A binder for this site on the group II intron maturase-specific domain-containing protein, from bacteria, has to cover a largely helical surface where a few nonpolar side chains lie among many arginines. Arginine offers both a positive charge and a hydrocarbon stem, so the problem is where to pair with charge and where to pack against carbon.

The target sequence is: MTRIALDDASHRSPSRKSVQRLKGKIDGLLVSGNKDPWPEVRDQLNRLLRGWSSYFSYGTRLMAYRAVDNHVYDRVRHFLRRRCKVQGRGTRRFPADHVFGPAGVLRLRRVHLGPLPRAM

The starting design, a 94-residue minibinder, is: SMEAFLERVLDRLMLAEAKEEAAEEGEEEEEEAAEGRAFSDEFMEQLWDIVQILMRMHRQGKSDQYLTQVAQDMIRMSRKQRKAYVKRLKKMVQ

Predicted complex (target, then binder):
């Protein structure tokens, strides 16, 4: 019953359009010109992700979360690499386990109560 | 459940893609590479297509056994074979 019964041809993939809008908001937050301290940027990012993630049915949520996690990692790595003046793509200095662990960014695919560690 | 099934399929497809990329680069940390890599937009679009295909097959009454076999075939395929297979399946379920 809770499938995409309300969808029409112009909205056949509402989660794809919603993901694109969210990606735009993430990109706007993570511009190199944003000089706010990382904890403040992190908190804004996580509030955006939590608010977005609370609203989805199964199926579309599964892929939407993965698409957003993928984009978030890419953009956060780029953002942090530039701040720290790391040469290259920054994958060695900012692997996903760092971004979603010590850096404190929410990983939507594994959102459960508890395990995302906070930076000191 | 269909949600749990799709979760497992997506996780395994992402792992397979990361293993192919690591093999191309000669890297040793394949499982962590799967968790830590940004996948291409093309691959992510393929995953969207796969989810829609499996959901359409389910709505069309295909059995759980049939869906499982289709997913396992896709997971075992190379990147090139999967791309062609997904294209055919997309036409078939329309």
């Amino acid at each position: 019953m809770t499938r995409i019964a309300l969808d029409d041809a112009s909205h056949r993939s509402p989660s794809r359009k919603s993901v694109q809008r969210l990606k735009g908001k993430i990109d706007g937050l993570l511009v190199s010109g944003n000089k706010d301290p990382w904890p403040e940027v992190r908190d804004q990012l996580n509030r955006l992700l939590r608010g977005w993630s609370s609203y989805f049915s199964y199926g579309t949520r599964l892929m939407a979360y993965r698409a957003v996690d993928n984009h978030v990692y890419d953009r956060v790595r780029h953002f942090l690499r530039r701040r720290c003046k790391v040469q290259g793509r920054g994958t060695r200095r900012f692997p996903a386990d760092h971004v979603f662990g010590p850096a404190g960014v929410l990983r939507l695919r594994r959102v459960h109560l508890g395990p995302l560690p906070r930076a000191m | 459940s269909m949600e749990a099934f799709l979760e497992r399929v997506l996780d395994r497809l992402m792992l397979a893609e990361a293993k192919e990329e690591a093999a191309e680069e000669g890297e040793e940390e394949e499982e962590e590479a799967a968790e830590g890599r940004a996948f291409s937009d093309e691959f992510m679009e393929q995953l969207w297509d796969i989810v829609q295909i499996l959901m359409r097959m389910h709505r069309q009454g295909k059995s759980d056994q049939y869906l499982t076999q289709v997913a396992q075939d896709m997971i075992r395929m190379s990147r090139k074979q999967r791309k062609a297979y997904v294209k055919r399946l997309k036409k078939m379920v329309q």

The binder's first helix lies against target Leu62, Met63 and Arg66, the following loop passes Asn70, Tyr73 and Asp74, and the second helix reaches from Met63 toward Arg16. All structures and binding outcomes here come from computation, with none measured. Each variant is compared with the parent, the best design up to that point, and substitutions are always in the binder.

The first variant changes Gly36 to Gln and Phe39 to Tyr, and is predicted to strengthen binding. Both loop positions keep their backbone hydrogen bonds, to target Tyr73 and Asn70 respectively, and the ring at 39 still rests on Asn70. Gln36 adds packing against target Pro95, which glycine has no side chain to supply. That may help, but the pose also shifts and the two substitutions cannot be separated. Both are carried forward.

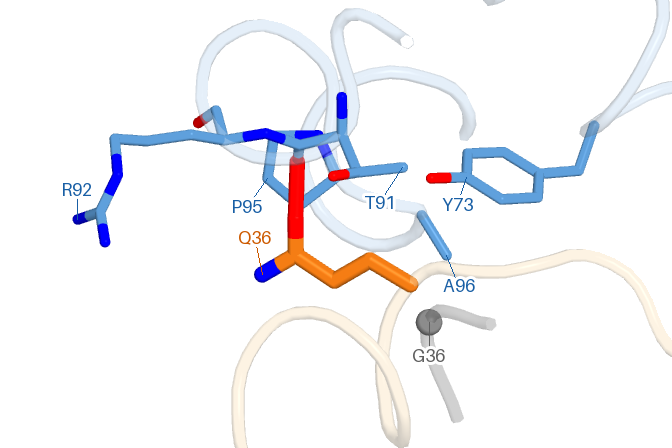
Gly36 to Gln near target Tyr73, Arg92 and Pro95, with the old side chain in gray, the new one in orange and target residues in blue. Throughout, dashed lines are the polar contacts of just the one model drawn; the text goes by what most predictions agree on, which may be fewer bonds.

With Arg37 to Ala, Asp49 to Leu and Arg59 to Leu, predicted binding is weaker. In the parent, Arg37 sits near the like charge of target Arg89, Asp49 grazes target Arg16, and Arg59 has no consistent contact. Any relief of repulsion at 37 is evidently not enough. Losing an acid near Arg16 could be costly, but the variant has no reliable pose in which to check this.

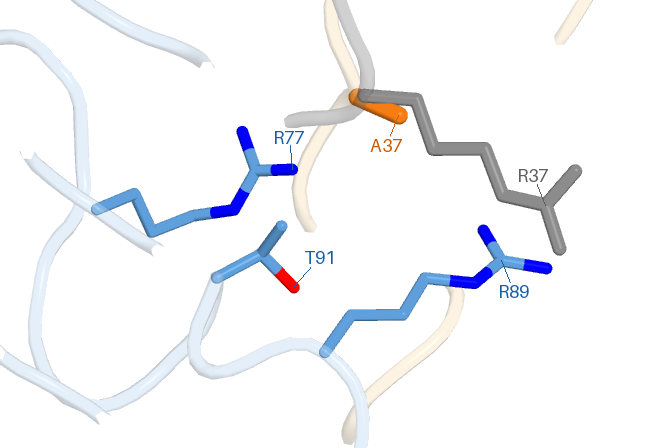
Arg37 to Ala, with target Arg77, Arg89 and Thr91.

Combining Met2 to Asp, Phe5 to Pro and Glu32 to Asp comes out behind in the prediction. Met2 only brushes target Tyr58 and Met120, Phe5 packs against Met120, and Glu32 makes no lasting contact. The variant cannot be placed with confidence. Proline lacks the amide hydrogen that a helix uses, so it may disturb the start of the first helix as well as removing an aromatic contact.

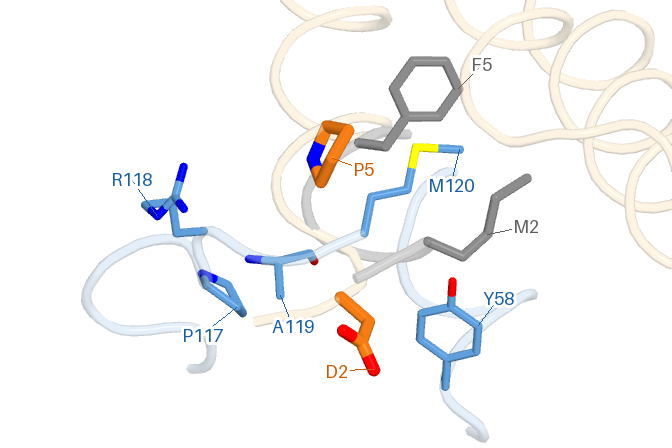
Met2 to Asp and Phe5 to Pro near target Tyr58 and Met120, with the variant laid onto the parent's pose.

Leu10 to Arg together with Leu47 to Met is predicted to weaken binding greatly. The two leucines, on different helices, converge on target Met63, and Leu10 also lies against Leu62 and Arg66. No dependable pose emerges. Methionine is a mild replacement for leucine, so I suspect Arg10, which would bring positive charge into a nonpolar patch beside target Arg66.

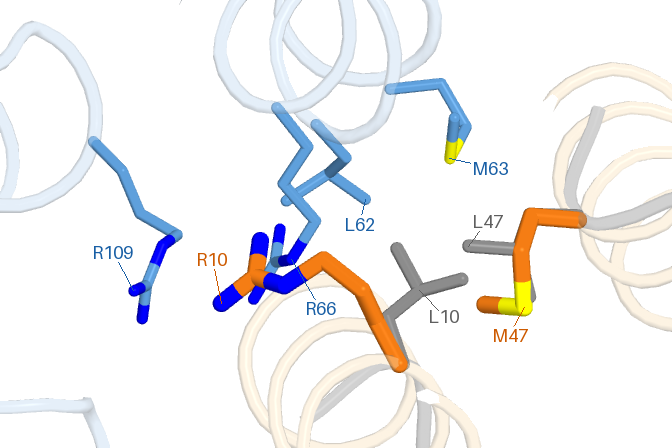
Leu10 to Arg and Leu47 to Met near target Leu62, Met63 and Arg66, with the variant laid onto the parent's pose.

Predicted binding is reduced by Ser1 to Glu with Met44 to Glu. Ser1 makes a backbone hydrogen bond with target Ala119, while Met44, in the second helix, fits against Arg66, Ala67 and Asn70. The new pose is uncertain. An acid might seem a natural neighbor for Arg66, but this spot probably suits a nonpolar chain better, since partly burying a carboxylate means stripping away its water.

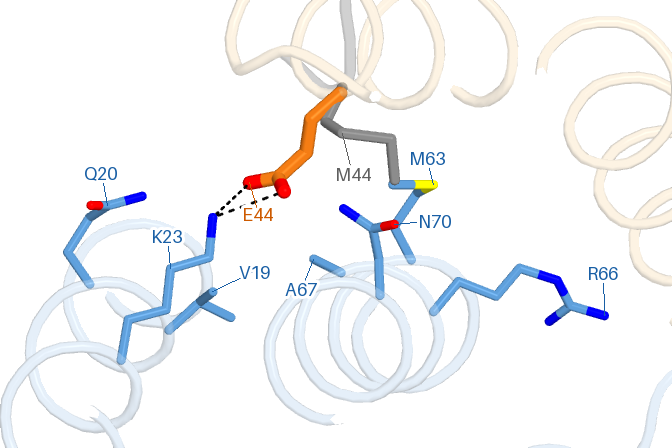
Met44 to Glu among target Lys23, Arg66, Ala67 and Asn70.

For Glu27 to Gly with Gln52 to Glu, predicted binding is stronger. Loop position 27 has no regular target contact before or after. In the second helix, Gln52 only skims target Leu6, whereas Glu52 forms a salt bridge with target Arg16. Adding a complementary charge with almost no change in shape is the likeliest explanation, although the pose moves too and binder Ala38 gains contact with target Tyr73. This variant becomes the parent.

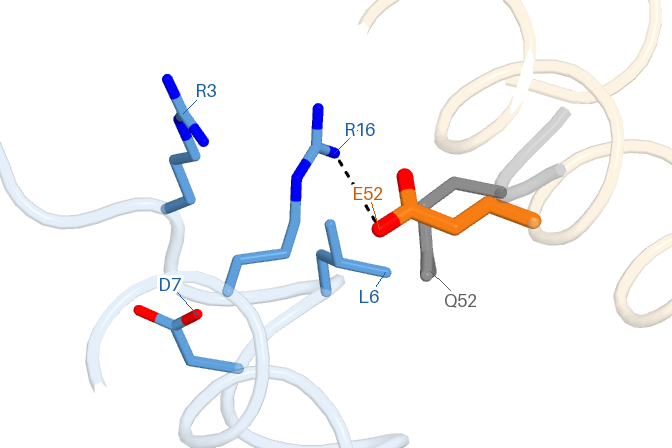
Gln52 to Glu, with target Leu6 and Arg16.

Replacing Arg12 with Met and Arg59 with Met is predicted to weaken binding. Binder Arg12 has no stable contact, Arg59 just reaches target Ala9, and neither methionine engages the target. The pose shifts, bringing binder Gln36 against target Asp97. Removing positive charge might be expected to help against so basic a partner, and the contacts do not explain the decline.

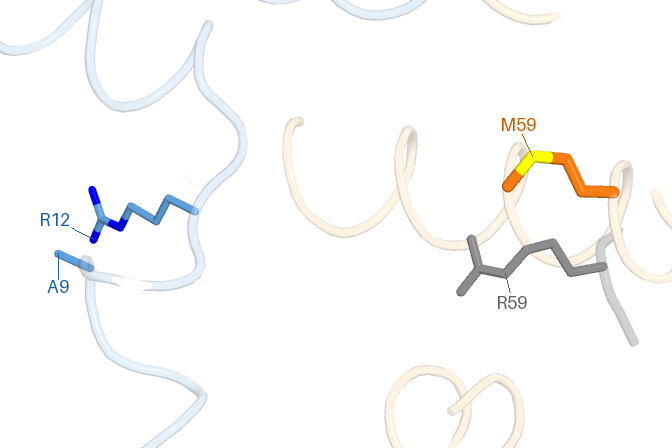
Arg59 to Met near target Ala9 and Arg12.

The variant carrying Leu10 to Val, Ala18 to Glu and Trp48 to Glu comes out far behind in the prediction. In the parent, Trp48 spreads across target Ser15, Arg16, Met63 and Ala64, Leu10 meets Met63 and Arg66, and Ala18 is not engaged. There is no trustworthy pose afterward. Shortening one nonpolar side chain and exchanging the broad indole for an acid plausibly strips the cover from Met63, though the blame cannot be divided.

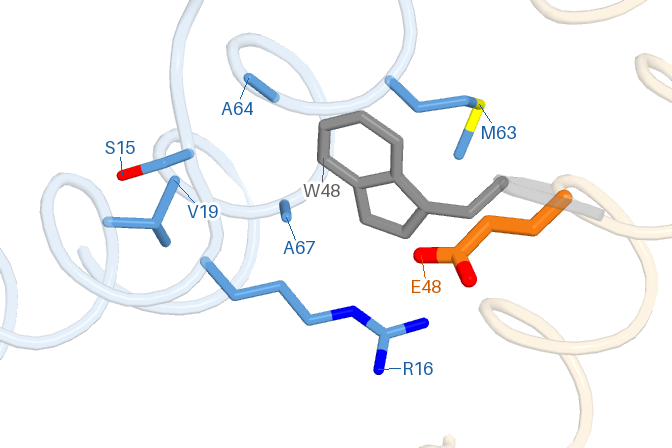
Trp48 to Glu beside target Ser15, Arg16, Met63 and Ala64.

With Arg12 to His alone, predicted binding is weaker. Unlike the arginine, His12 engages the target, hydrogen bonding to the backbone of Gly114 and packing against Leu116. Other contacts appear too, including a salt bridge from binder Glu3 to target Arg61, while binder Ala38 loses Tyr73. The added contacts do not account for the outcome. Arginine may simply support the binder's helix better than histidine does.

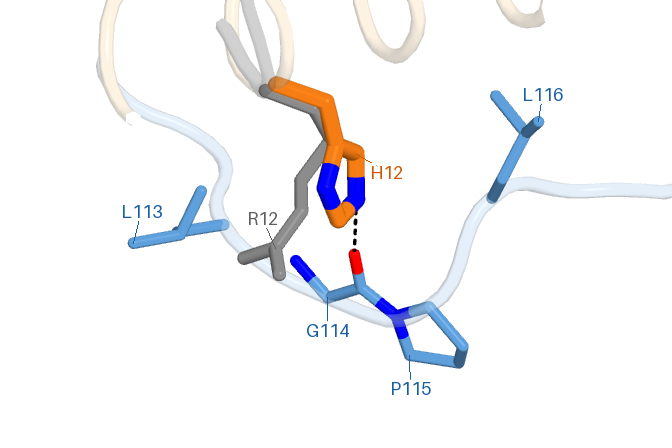
Arg12 to His, with target Gly114, Pro115 and Leu116.

Changing Leu6 to Arg comes out ahead in the prediction. In the first helix, Leu6 packs against target Leu62, whereas Arg6 only grazes Gly59. The pose shifts, so that binder Gln36 meets target Asp97 and binder Leu10 loses Met63. The local contacts offer no good reason for the gain, which may come from the repositioning or from the binder's own fold. Arg6 is carried forward.

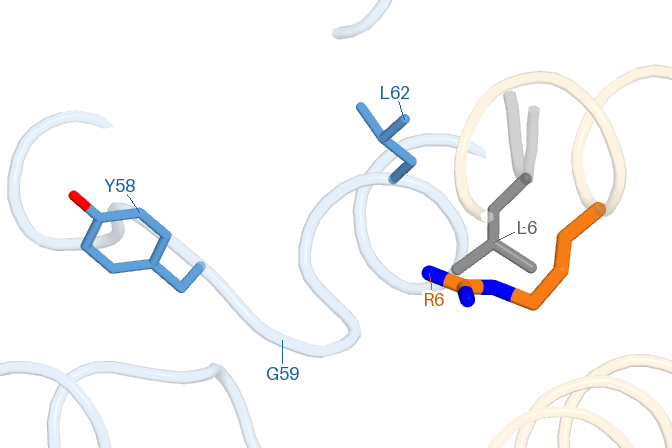
Leu6 to Arg near target Tyr58, Gly59 and Leu62.

Ala38 to Glu is predicted to weaken binding. In the loop, alanine sits against target Tyr73 and Asp74. Glutamate gains a salt bridge with target Arg77, but gives up Tyr73 and brings its charge close to Asp74. That repulsion probably outweighs both the new bridge and another that forms between binder Asp11 and target Arg109. Even a basic surface has acidic spots.

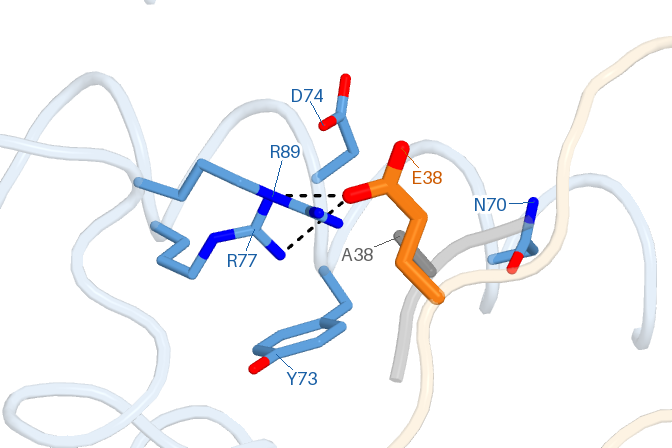
Ala38 to Glu among target Tyr73, Asp74 and Arg77.

When Asp11 changes to Val, predicted binding is sharply reduced. Asp11 reaches from the first helix to form a salt bridge with target Arg66, and the variant has no well-defined pose. As a lone substitution, this ties the loss to position 11. The charge pair is probably central, although valine's branching is also less favorable in a helix.

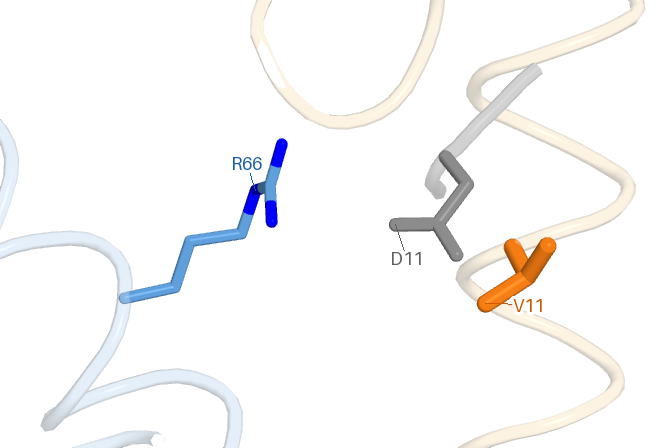
Asp11 to Val beside target Arg66.

Predicted binding is improved by Glu32 to Asp, Ala33 to Gly and Met74 to Leu. The first two lie in the loop and the last in the third helix, and none holds a target contact before or after. Elsewhere, binder Leu10 regains target Met63, Arg37 packs against target Arg89, and Glu52 adds a hydrogen bond to target Ser13, while Gln36 loses hydrogen bonds to target Ala96 and Asp97. The benefit looks indirect, perhaps through loop flexibility or internal packing. All three pass into the parent.

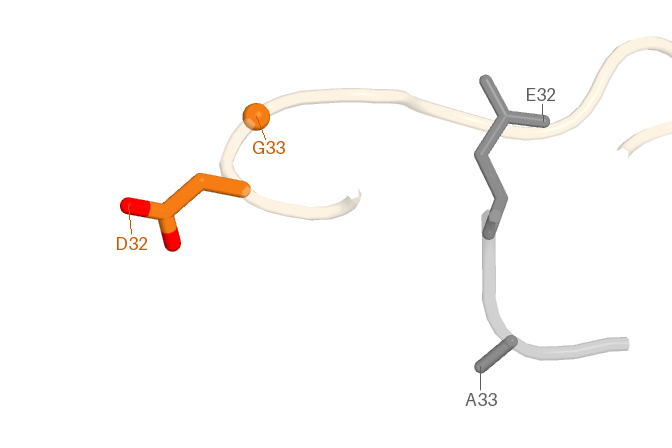
Glu32 to Asp and Ala33 to Gly, with the old binder laid onto the new pose and no target residue close enough to draw.

With Ala38 to Pro, Trp48 to Asn and Glu52 to Met, predicted binding is much weaker. Pro38 keeps the contact with target Asp74. Trp48, however, covers target Ser15, Arg16, Thr60, Met63, Ala64 and Ala67, of which Asn48 retains only Met63. Met52 rests on Thr60 but surrenders the bonds to Ser13 and Arg16. The shifted pose gains salt bridges to target Lys23 and Arg109, which apparently cannot offset these losses along the second helix.

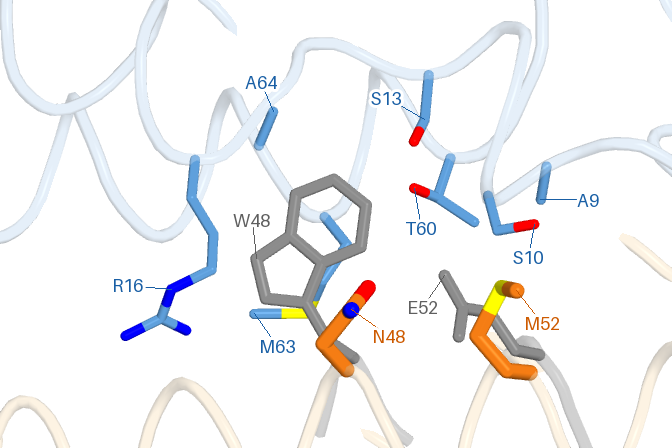
Trp48 to Asn and Glu52 to Met, with target Ser13, Arg16, Thr60 and Met63.

Glu3 to Met, Glu7 to Thr and Tyr39 to Glu together are predicted to weaken binding severely. Both parent glutamates lie against target Leu62, and Glu7 also forms salt bridges with Arg66 and Arg109 and a backbone hydrogen bond with Arg66. Tyr39 holds target Asn70. The variant's placement is unreliable, but short, neutral threonine could not keep those bridges, and glutamate has no ring to lay over Asn70.

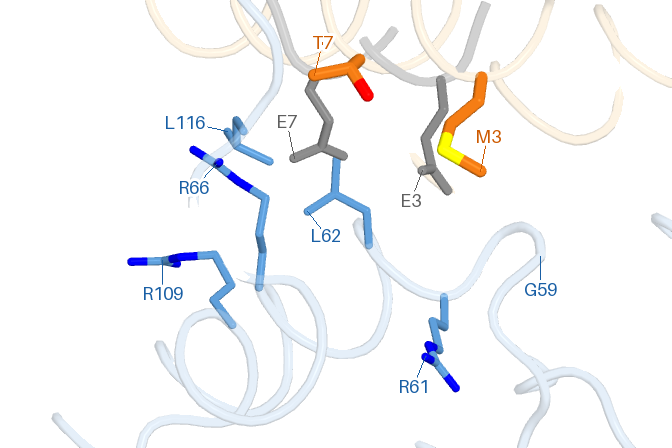
Glu3 to Met and Glu7 to Thr near target Leu62, Arg66 and Arg109.

Leu10 to Ser with Glu35 to Asp falls far behind in the prediction. Serine hardly reaches target Met63 and Arg66, where leucine packs, and nearby Glu3 loses target Leu62 while Glu7 loses its backbone hydrogen bond to Arg66. In the loop, Asp35 trades contact with target Thr91 for a salt bridge to Arg110, and Gln36 regains target Asp97. A loosened first helix seems the likelier cause, consistent with the other variants that replace Leu10.

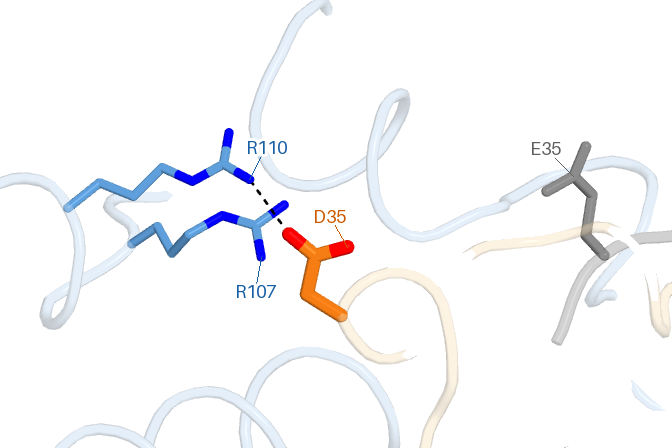
Glu35 to Asp near target Arg107 and Arg110, with the old binder laid onto the new pose.

The best design overall therefore carries Arg6, Gly27, Asp32, Gly33, Gln36, Tyr39, Glu52 and Leu74. Its predicted binding is much stronger than that of the starting design, and its interface is modelled with confidence.

Its sequence is: SMEAFRERVLDRLMLAEAKEEAAEEGGEEEEDGAEQRAYSDEFMEQLWDIVEILMRMHRQGKSDQYLTQVAQDLIRMSRKQRKAYVKRLKKMVQ

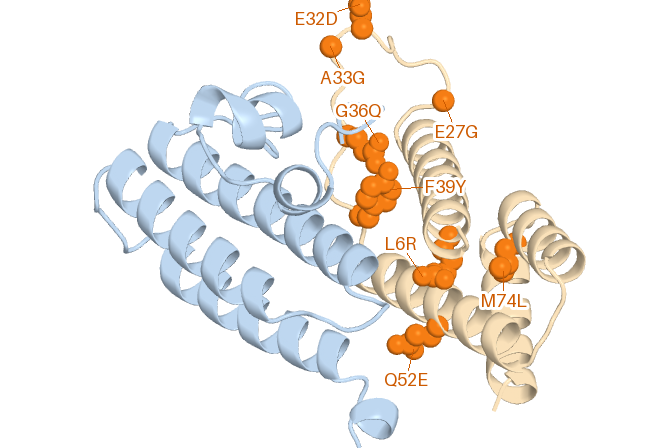
The whole final complex, with the target in pale blue, the binder in pale orange and side chains that differ from the start as orange spheres.

The predictions favor a nonpolar center around target Met63 and the adjacent Arg66, supplied by binder Leu10, Met44, Leu47 and Val51, with a large aromatic at 48. Every variant that replaces Leu10 or Trp48 falls far behind in predicted binding, though always with other substitutions present. Around that center they favor acids aimed at particular target arginines: Asp11 at Arg66, the best-isolated case, Glu7 at Arg66 and Arg109, and Glu45, Asp49 and Glu52 at Arg16. In the binder's loop, they favor keeping the backbone hydrogen bonds from 36 and 39 to target Tyr73 and Asn70, a ring at 39 and a small neutral residue at 38. At the margins, arginine is preferred at binder positions 6 and 12, for reasons the contacts leave unclear. The things to avoid are shrinking or charging the nonpolar center, removing the acids that face Arg66, and placing an acid beside target Asp74, even when the substitution adds a salt bridge.